Target, thiamine-binding protein domain-containing protein: MAIMEISVIPLGTGSTSLGRYVADIEKYLSEKNIPHKLTDMGTIIEGDVEELLKIAREVHEIPFKAGAKRVYTAIKIDDRRDKEVHLGDKVEHVKKHLNEAFT

Starting nanobody binder (VHH), numbered sequentially along the chain: EVQLLESGGGLVQPGGSLRLSCAASGFTLRFYDMYWVRQAPGKGPEWVSTISGRDGSTYYADSVKGRFTISRDNSKNTLYLQMNSLRAEDTAVYYCAKFFFLEGEVYGVYRGQGTLVTVSS

Predicted complex (target, then binder):
């Protein structure tokens, strides 16, 4: 599994149009039922690296479809395969937060 | 568009068996760790079983070890829970779920509507 942080920044737009592009990206992720977390630095998505890169391409295109002429997209991927990840640790985290996560 | 749909619940006598199904769409199930969670009437949710995405390793709650088996059919994109030697305390709504993690914290969950299992004489 990998973690992607993606920041999609339309360039050469007014400050009010920037908020619309962020909203369009959020709408896309929500309509596709892609769980994500907004941060000060971008949007965080967990998944398989192939599926993450497909999402990244689609999200990158959204400002162009809304009229942007130049888009800067930053993508960071952390795909850890050098350390064995024990599923038991994930299970213990789920158990700890289950009431909150299941609402 | 991600969807999970549980089925296979029903009324069964103690000692009986059921097989639950969870049909997944909108994502490739084999890539992800998948979970069964149950919630008995008037109680909080309880973790039941997990199957690892890539290597297929399985984990079970102590209360179900030796009686329940989690499995999947990747060609049908479907998760299963075979429940044997059922007991009254297994009565619950059963959900399949996908949890999302950031730095060891759960930040999201996707689940179906659940399927009711009732174990009663």
């Amino acid at each position: 599994m990998a973690i992607m942080e993606i920041s999609v920044i339309p360039l050469g737009t007014g400050s009010t149009s920037l908020g619309r592009y962020v909203a369009d990206i959020e709408k896309y992720l929500s309509e596709k039922n892609i769980p994500h977390k907004l941060t000060d630095m971008g949007t965080i998505i967990e998944g398989d690296v192939e599926e993450l890169l497909k999402i990244a391409r689609e999200v990158h295109e959204i400002p162009f479809k809304a009229g942007a002429k130049r888009v800067y997209t930053a993508i960071k991927i952390d795909d850890r395969r050098d350390k064995e990840v024990h599923l038991g640790d994930k299970v213990e985290h789920v158990k700890k937060h289950l009431n909150e996560a299941f609402t | 568009e991600v969807q999970l749909l549980e089925s296979g619940g029903g009324l069964v006598q103690p000692g009986g068996s059921l097989r639950l199904s969870c049909a997944a769409s909108g994502f490739t199930l084999r890539f992800y760790d998948m979970y069964w969670v149950r919630q008995a009437p008037g109680k909080g949710p309880e973790w039941v079983s997990t199957i690892s995405g890539r290597d297929g390793s399985t984990y079970y709650a102590d209360s179900v070890k030796g009686r329940f088996t989690i499995s999947r059919d990747n060609s049908k994109n479907t998760l299963y829970l075979q429940m044997n030697s059922l007991r009254a305390e297994d009565t619950a709504v059963y959900y399949c779920a996908k949890f999302f993690f950031l730095e060891g914290e759960v930040y999201g969950v996707y689940r179906g509507q659940g399927t009711l299992v009732t174990v009663s004489s």

All structures and binding outcomes here are predictions, judged by a model's interface score rather than measured.

Binder substitution F100N leaves the score about level, so the starting design remains the template, the best design so far. In CDR3, F100 rests against target P35, while the asparagine cannot be placed with confidence. The ring appears to contribute little.

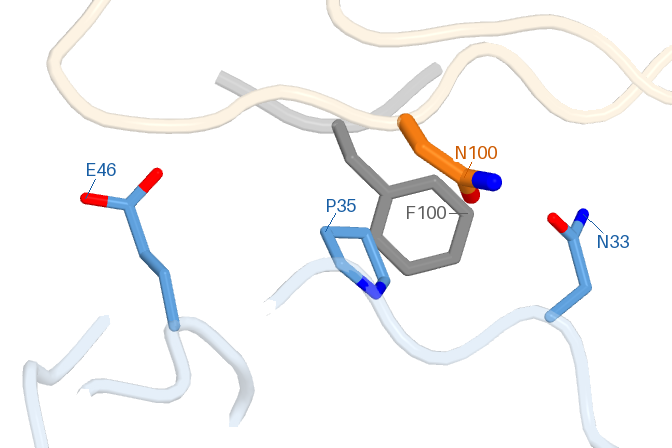
F100N beside target N33, P35 and E46, with the old side chain in gray, the new one in orange and target residues in blue. Here and below, any dashes link polar atoms that lie close in one sampled model; the text follows the consensus of the predictions, so the two can differ.

S52I+F100Y is also on a par with the template and is not kept. In CDR2, isoleucine turns a glancing contact with target L87 into fuller packing, and tyrosine meets target P35 as phenylalanine did. Binder D33, T50 and Y59 each lose a contact, which may offset any gain.

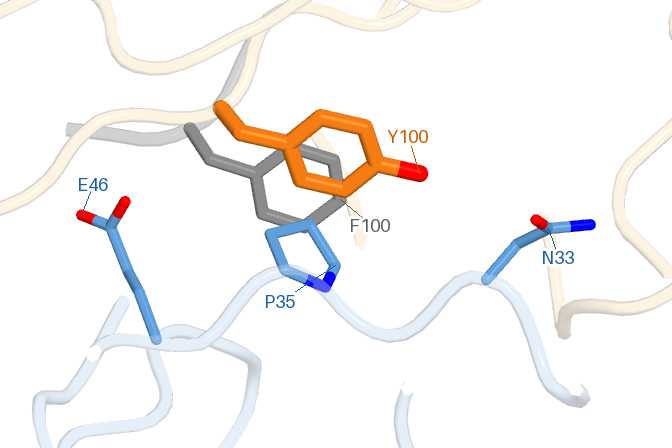
F100Y with target N33, P35 and E46.

L102Y is superior by the score and becomes the template. This CDR3 leucine lies against target K37 and I44; tyrosine keeps both and adds target I3. Its larger ring probably covers these strand residues more fully. Binder Y110 also gains a hydrogen bond to the target N33 backbone and packing with target P35.

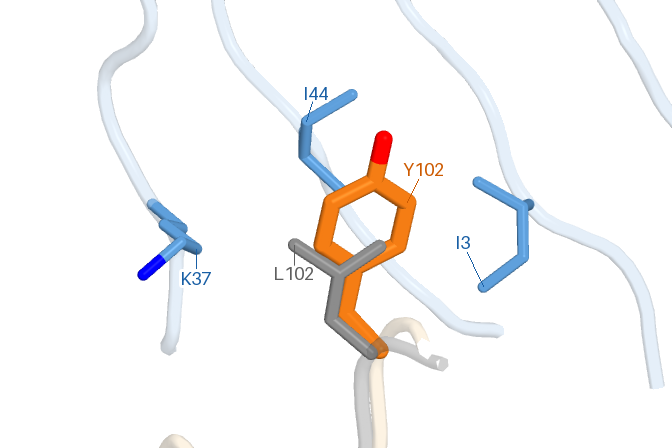
L102Y beside target I3, K37 and I44.

V106F gives an inferior variant by the score. The CDR3 valine only brushes target H93, V94 and A101, whereas phenylalanine lies against H97, E100 and A101 on the same helix. Binder F101 loses its backbone hydrogen bond to target E46 and its contact with target K90, suggesting that the added bulk displaces the loop.

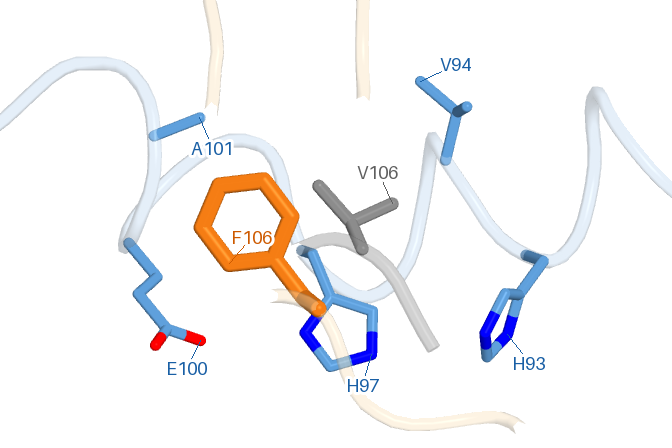
V106F with target H93, V94, H97, E100 and A101.

By the score, Y32F is inferior to the template. The CDR1 tyrosine touches target M1, G47 and E51 and hydrogen-bonds to target E51 and the D48 backbone. Phenylalanine retains only the M1 and G47 contacts, and binder T28 loses its own bond to E51. The hydroxyl seems to anchor a small polar network.

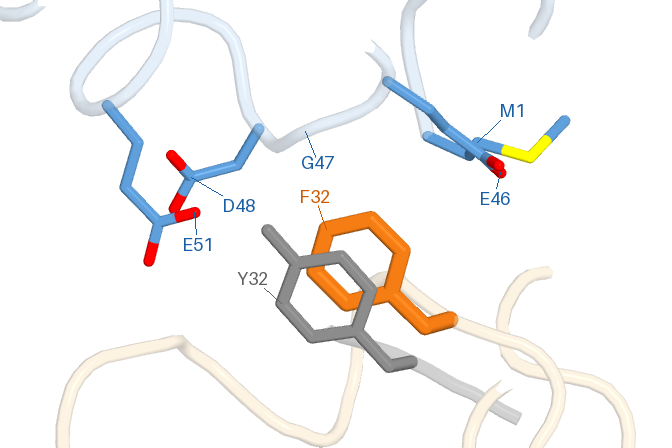
Y32F among target M1, G47, D48 and E51.

Y35F makes no appreciable difference to the score, and the template stands. The tyrosine in CDR1 contacts target V94, and phenylalanine contacts both V91 and V94. Against these nonpolar side chains, the hydroxyl looks dispensable.

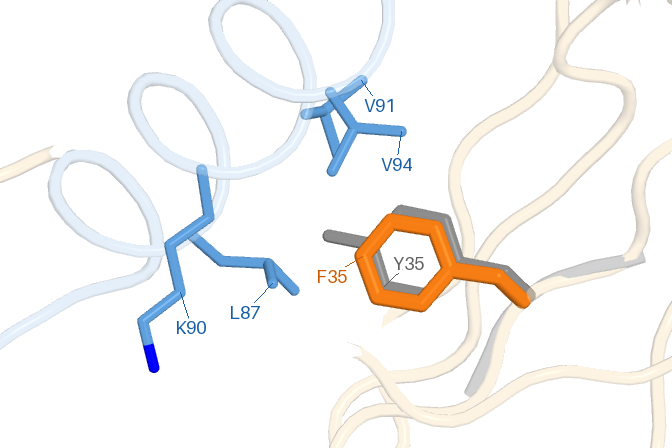
Y35F near target L87, K90, V91 and V94.

With F101V, the score is inferior. In CDR3, F101 lies against target K90, H93 and V94 and makes a backbone hydrogen bond to target E46. Valine keeps K90 and H93 but loses V94 and the bond. The short, branched side chain may be unable to fill this space while holding the backbone in place.

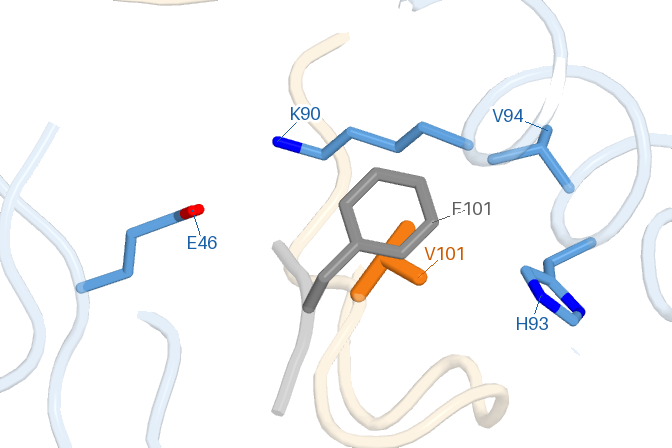
F101V with target E46, K90, H93 and V94.

Y110I is far superior by the score and joins L102Y in the template. The CDR3 tyrosine contacts target N33 and P35 and bonds to the N33 backbone; isoleucine keeps only P35. Meanwhile binder V2 gains packing and a backbone hydrogen bond with target N33, and binder F31 reaches target E51. The smaller residue may let its neighbours settle closer, since its own contacts do not explain the gain.

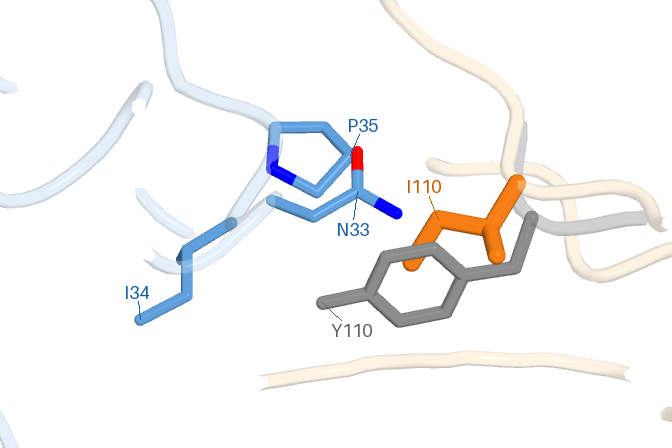
Y110I beside target N33, I34 and P35.

The F99N variant is far inferior by the score. F99, in CDR3, sits against the hydrophobic helix face formed by target V94, L98 and F102, while the position of the asparagine is uncertain. A small polar amide is probably a poor partner for that surface.

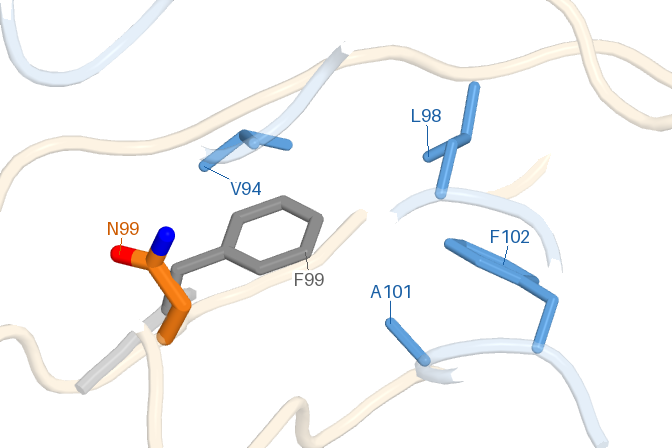
F99N with target V94, L98, A101 and F102.

F99L is inferior to the template by the score as well. Leucine gives up the ring's contacts and merely grazes target E46 and A101, while binder Y35 and T50 lose touch with target V91. Staying hydrophobic seems to soften the loss relative to asparagine, without replacing the ring's size and shape.

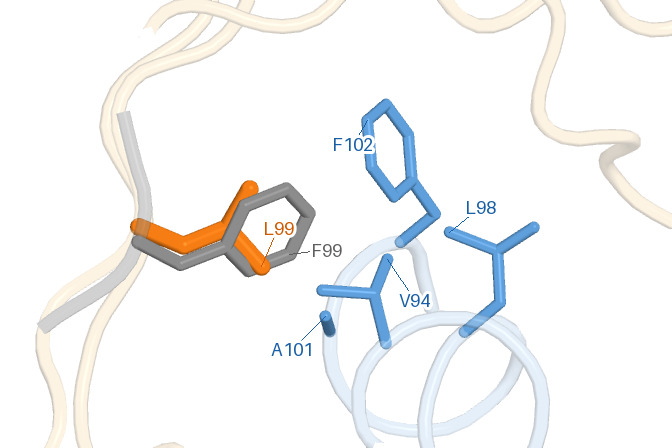
F99L with target V94, L98, A101 and F102.

Y102V comes out inferior by the score. Of the tyrosine's target partners I3, K37 and I44, valine reaches only I3. Together with the earlier leucine, this suggests that spanning all three takes a large side chain.

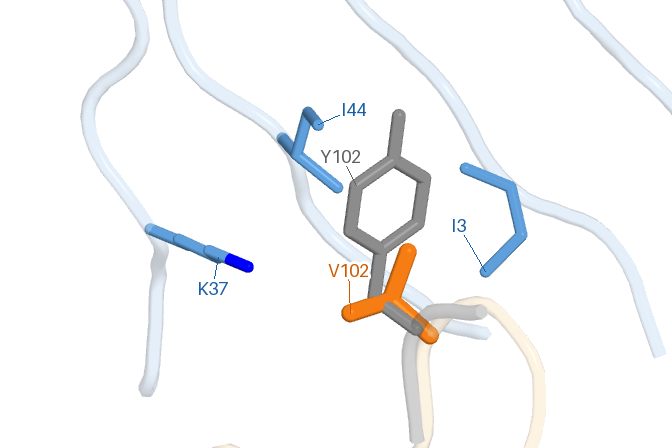
Y102V beside target I3, K37 and I44.

Y59L+F100N earns a superior score, and both substitutions enter the template. Leucine in CDR2 preserves the contact with target L87, and asparagine keeps target P35 while giving up E46. Binder S52 now meets target L87 and binder I110 meets target N33, although binder F99 loses target F102. F100N alone was neutral on an earlier template, which hints at a role for Y59L, but this variant does not separate the two.

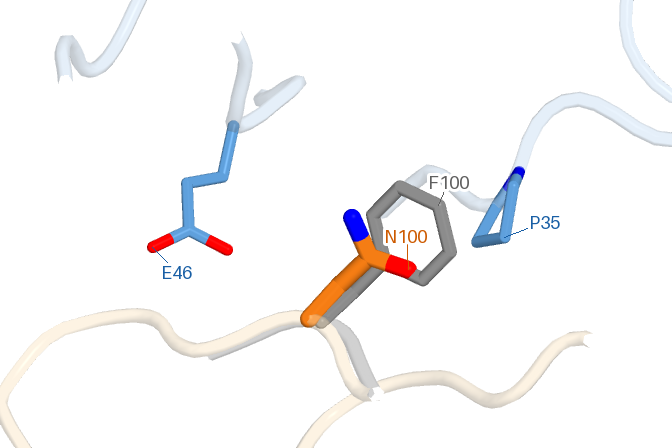
F100N next to target P35 and E46.

The score rates Y35M inferior to this new template. Tyrosine covers target V91 and V94, whereas methionine touches only V94, and binder R111 loses its hydrogen bond to the target A101 backbone. Since phenylalanine was tolerated, a rigid ring appears to suit this spot better than a flexible chain.

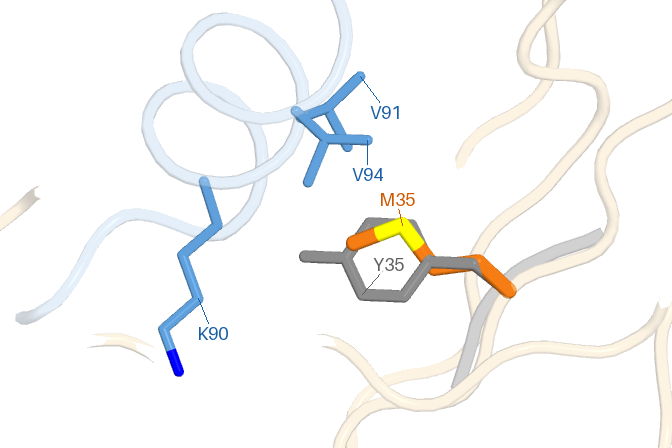
Y35M near target K90, V91 and V94.

Y102L+V106Y is far inferior by the score. Leucine leaves target I3 and I44 and lies against target P35, H36, K37 and E46. Tyrosine at 106 keeps target H97 but trades V94 for E100, and binder V2 loses its hydrogen bonds to target K32 and N33. Both changes resemble earlier unfavorable choices, so both may contribute.

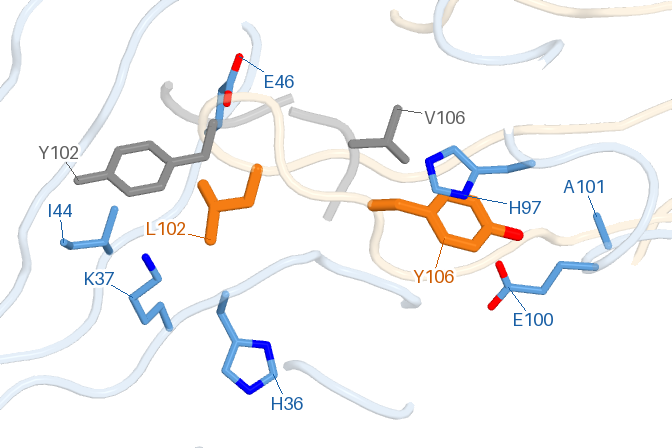
Y102L+V106Y with target H36, K37, I44, E46, H97 and E100.

V106I roughly ties with the template by the score and is not adopted. Valine here contacts target V94 and H97, while isoleucine contacts target H93, V94 and A101, with gains and losses elsewhere. One extra carbon seems to fit where an aromatic ring is harder to accommodate.

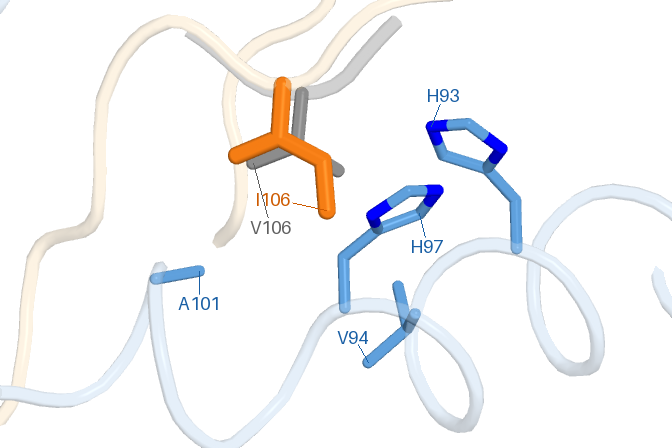
V106I beside target H93, V94, H97 and A101.

For N100F+Y107F, the score is inferior. Position 100 touches target P35 either way. In CDR3, F107 retains the tyrosine's packing against target P35, H36, K37 and E46 but loses its hydrogen bonds to the P35 and E46 backbones. The missing hydroxyl is a plausible cause, though it is not tested alone.

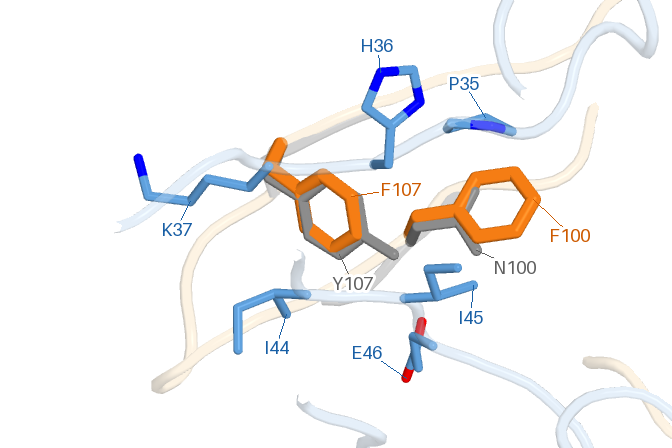
N100F+Y107F among target P35, H36, K37 and E46.

Y107R proves far inferior by the score. Arginine forms no lasting contact with the target, so the ring's packing and both hydrogen bonds disappear. Binder V2 also loses its bonds to target K32 and N33. A flexible, charged chain apparently cannot replace a flat ring with a well-placed hydroxyl, even with acidic target E46 nearby.

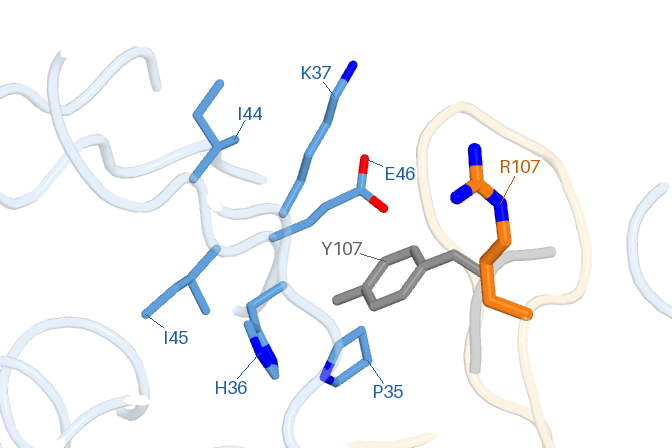
Y107R with target P35, H36, K37, I44, I45 and E46.

By the score, Y32F+D33F is far inferior. F32 again lacks the hydrogen bonds to target D48 and E51. Its CDR1 neighbour F33 lies against target V85, L87 and K90 but cannot form the aspartate's salt bridge with K90. The drop exceeds that of Y32F alone on an earlier template, suggesting that the charge pair matters too.

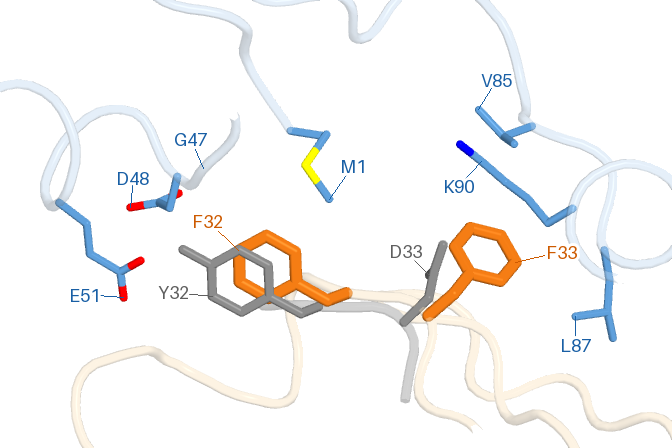
Y32F+D33F with target M1, G47, D48, E51, V85, L87 and K90.

V106A+Y107R likewise yields a far inferior score. Alanine gives up target V94 and H97 and just skims H93, while arginine touches only target P35 and makes neither of the tyrosine's hydrogen bonds. Y107R alone already causes a large drop, so the effect of alanine is unclear.

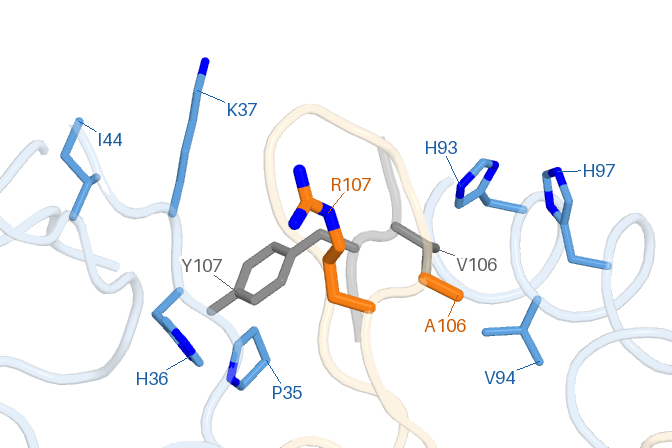
V106A+Y107R with target P35, H36, K37, H93, V94 and H97.

The best design overall carries Y59L+F100N+L102Y+Y110I. It is far superior to the start by the score, and its interface is predicted with confidence.

Final binder sequence: EVQLLESGGGLVQPGGSLRLSCAASGFTLRFYDMYWVRQAPGKGPEWVSTISGRDGSTLYADSVKGRFTISRDNSKNTLYLQMNSLRAEDTAVYYCAKFNFYEGEVYGVIRGQGTLVTVSS

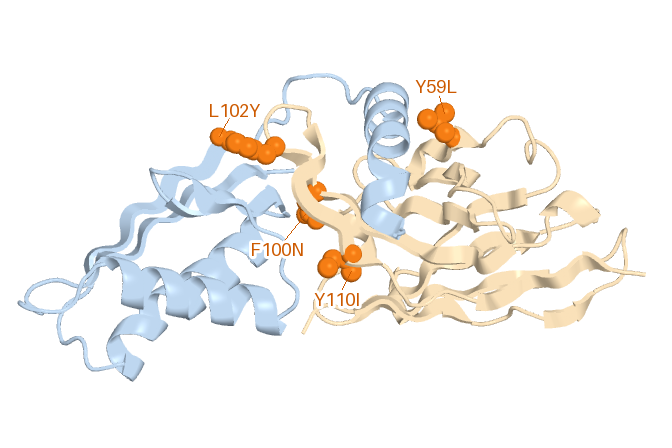
The final complex, with the target in pale blue, the binder in pale orange and side chains that differ from the start as orange spheres.

Against this target, the predictions favor a binder with aromatic residues in CDR3 and CDR1. Binder Y102 spans target I3, K37 and I44, while binder F99, F101 and either tyrosine or phenylalanine at 35 meet the helix around target V94. Binder Y32 is favored with its hydroxyl, bonding to target D48 and E51. The same probably holds for binder Y107 at the target P35 and E46 backbones, and for the charge of binder D33 opposite target K90. Binder framework residues V37, P45, W47 and Y95 also cover the target's last helix, though none was varied.

Elsewhere on the binder, the predictions favor moderate size: isoleucine at 110, valine or isoleucine at 106, and L59 together with N100. They disfavor replacing the rings at 35, 99, 101 and 102 with smaller or more flexible side chains, putting an aromatic at 106 or arginine at 107, and trading the polar contacts of CDR1 for purely hydrophobic packing.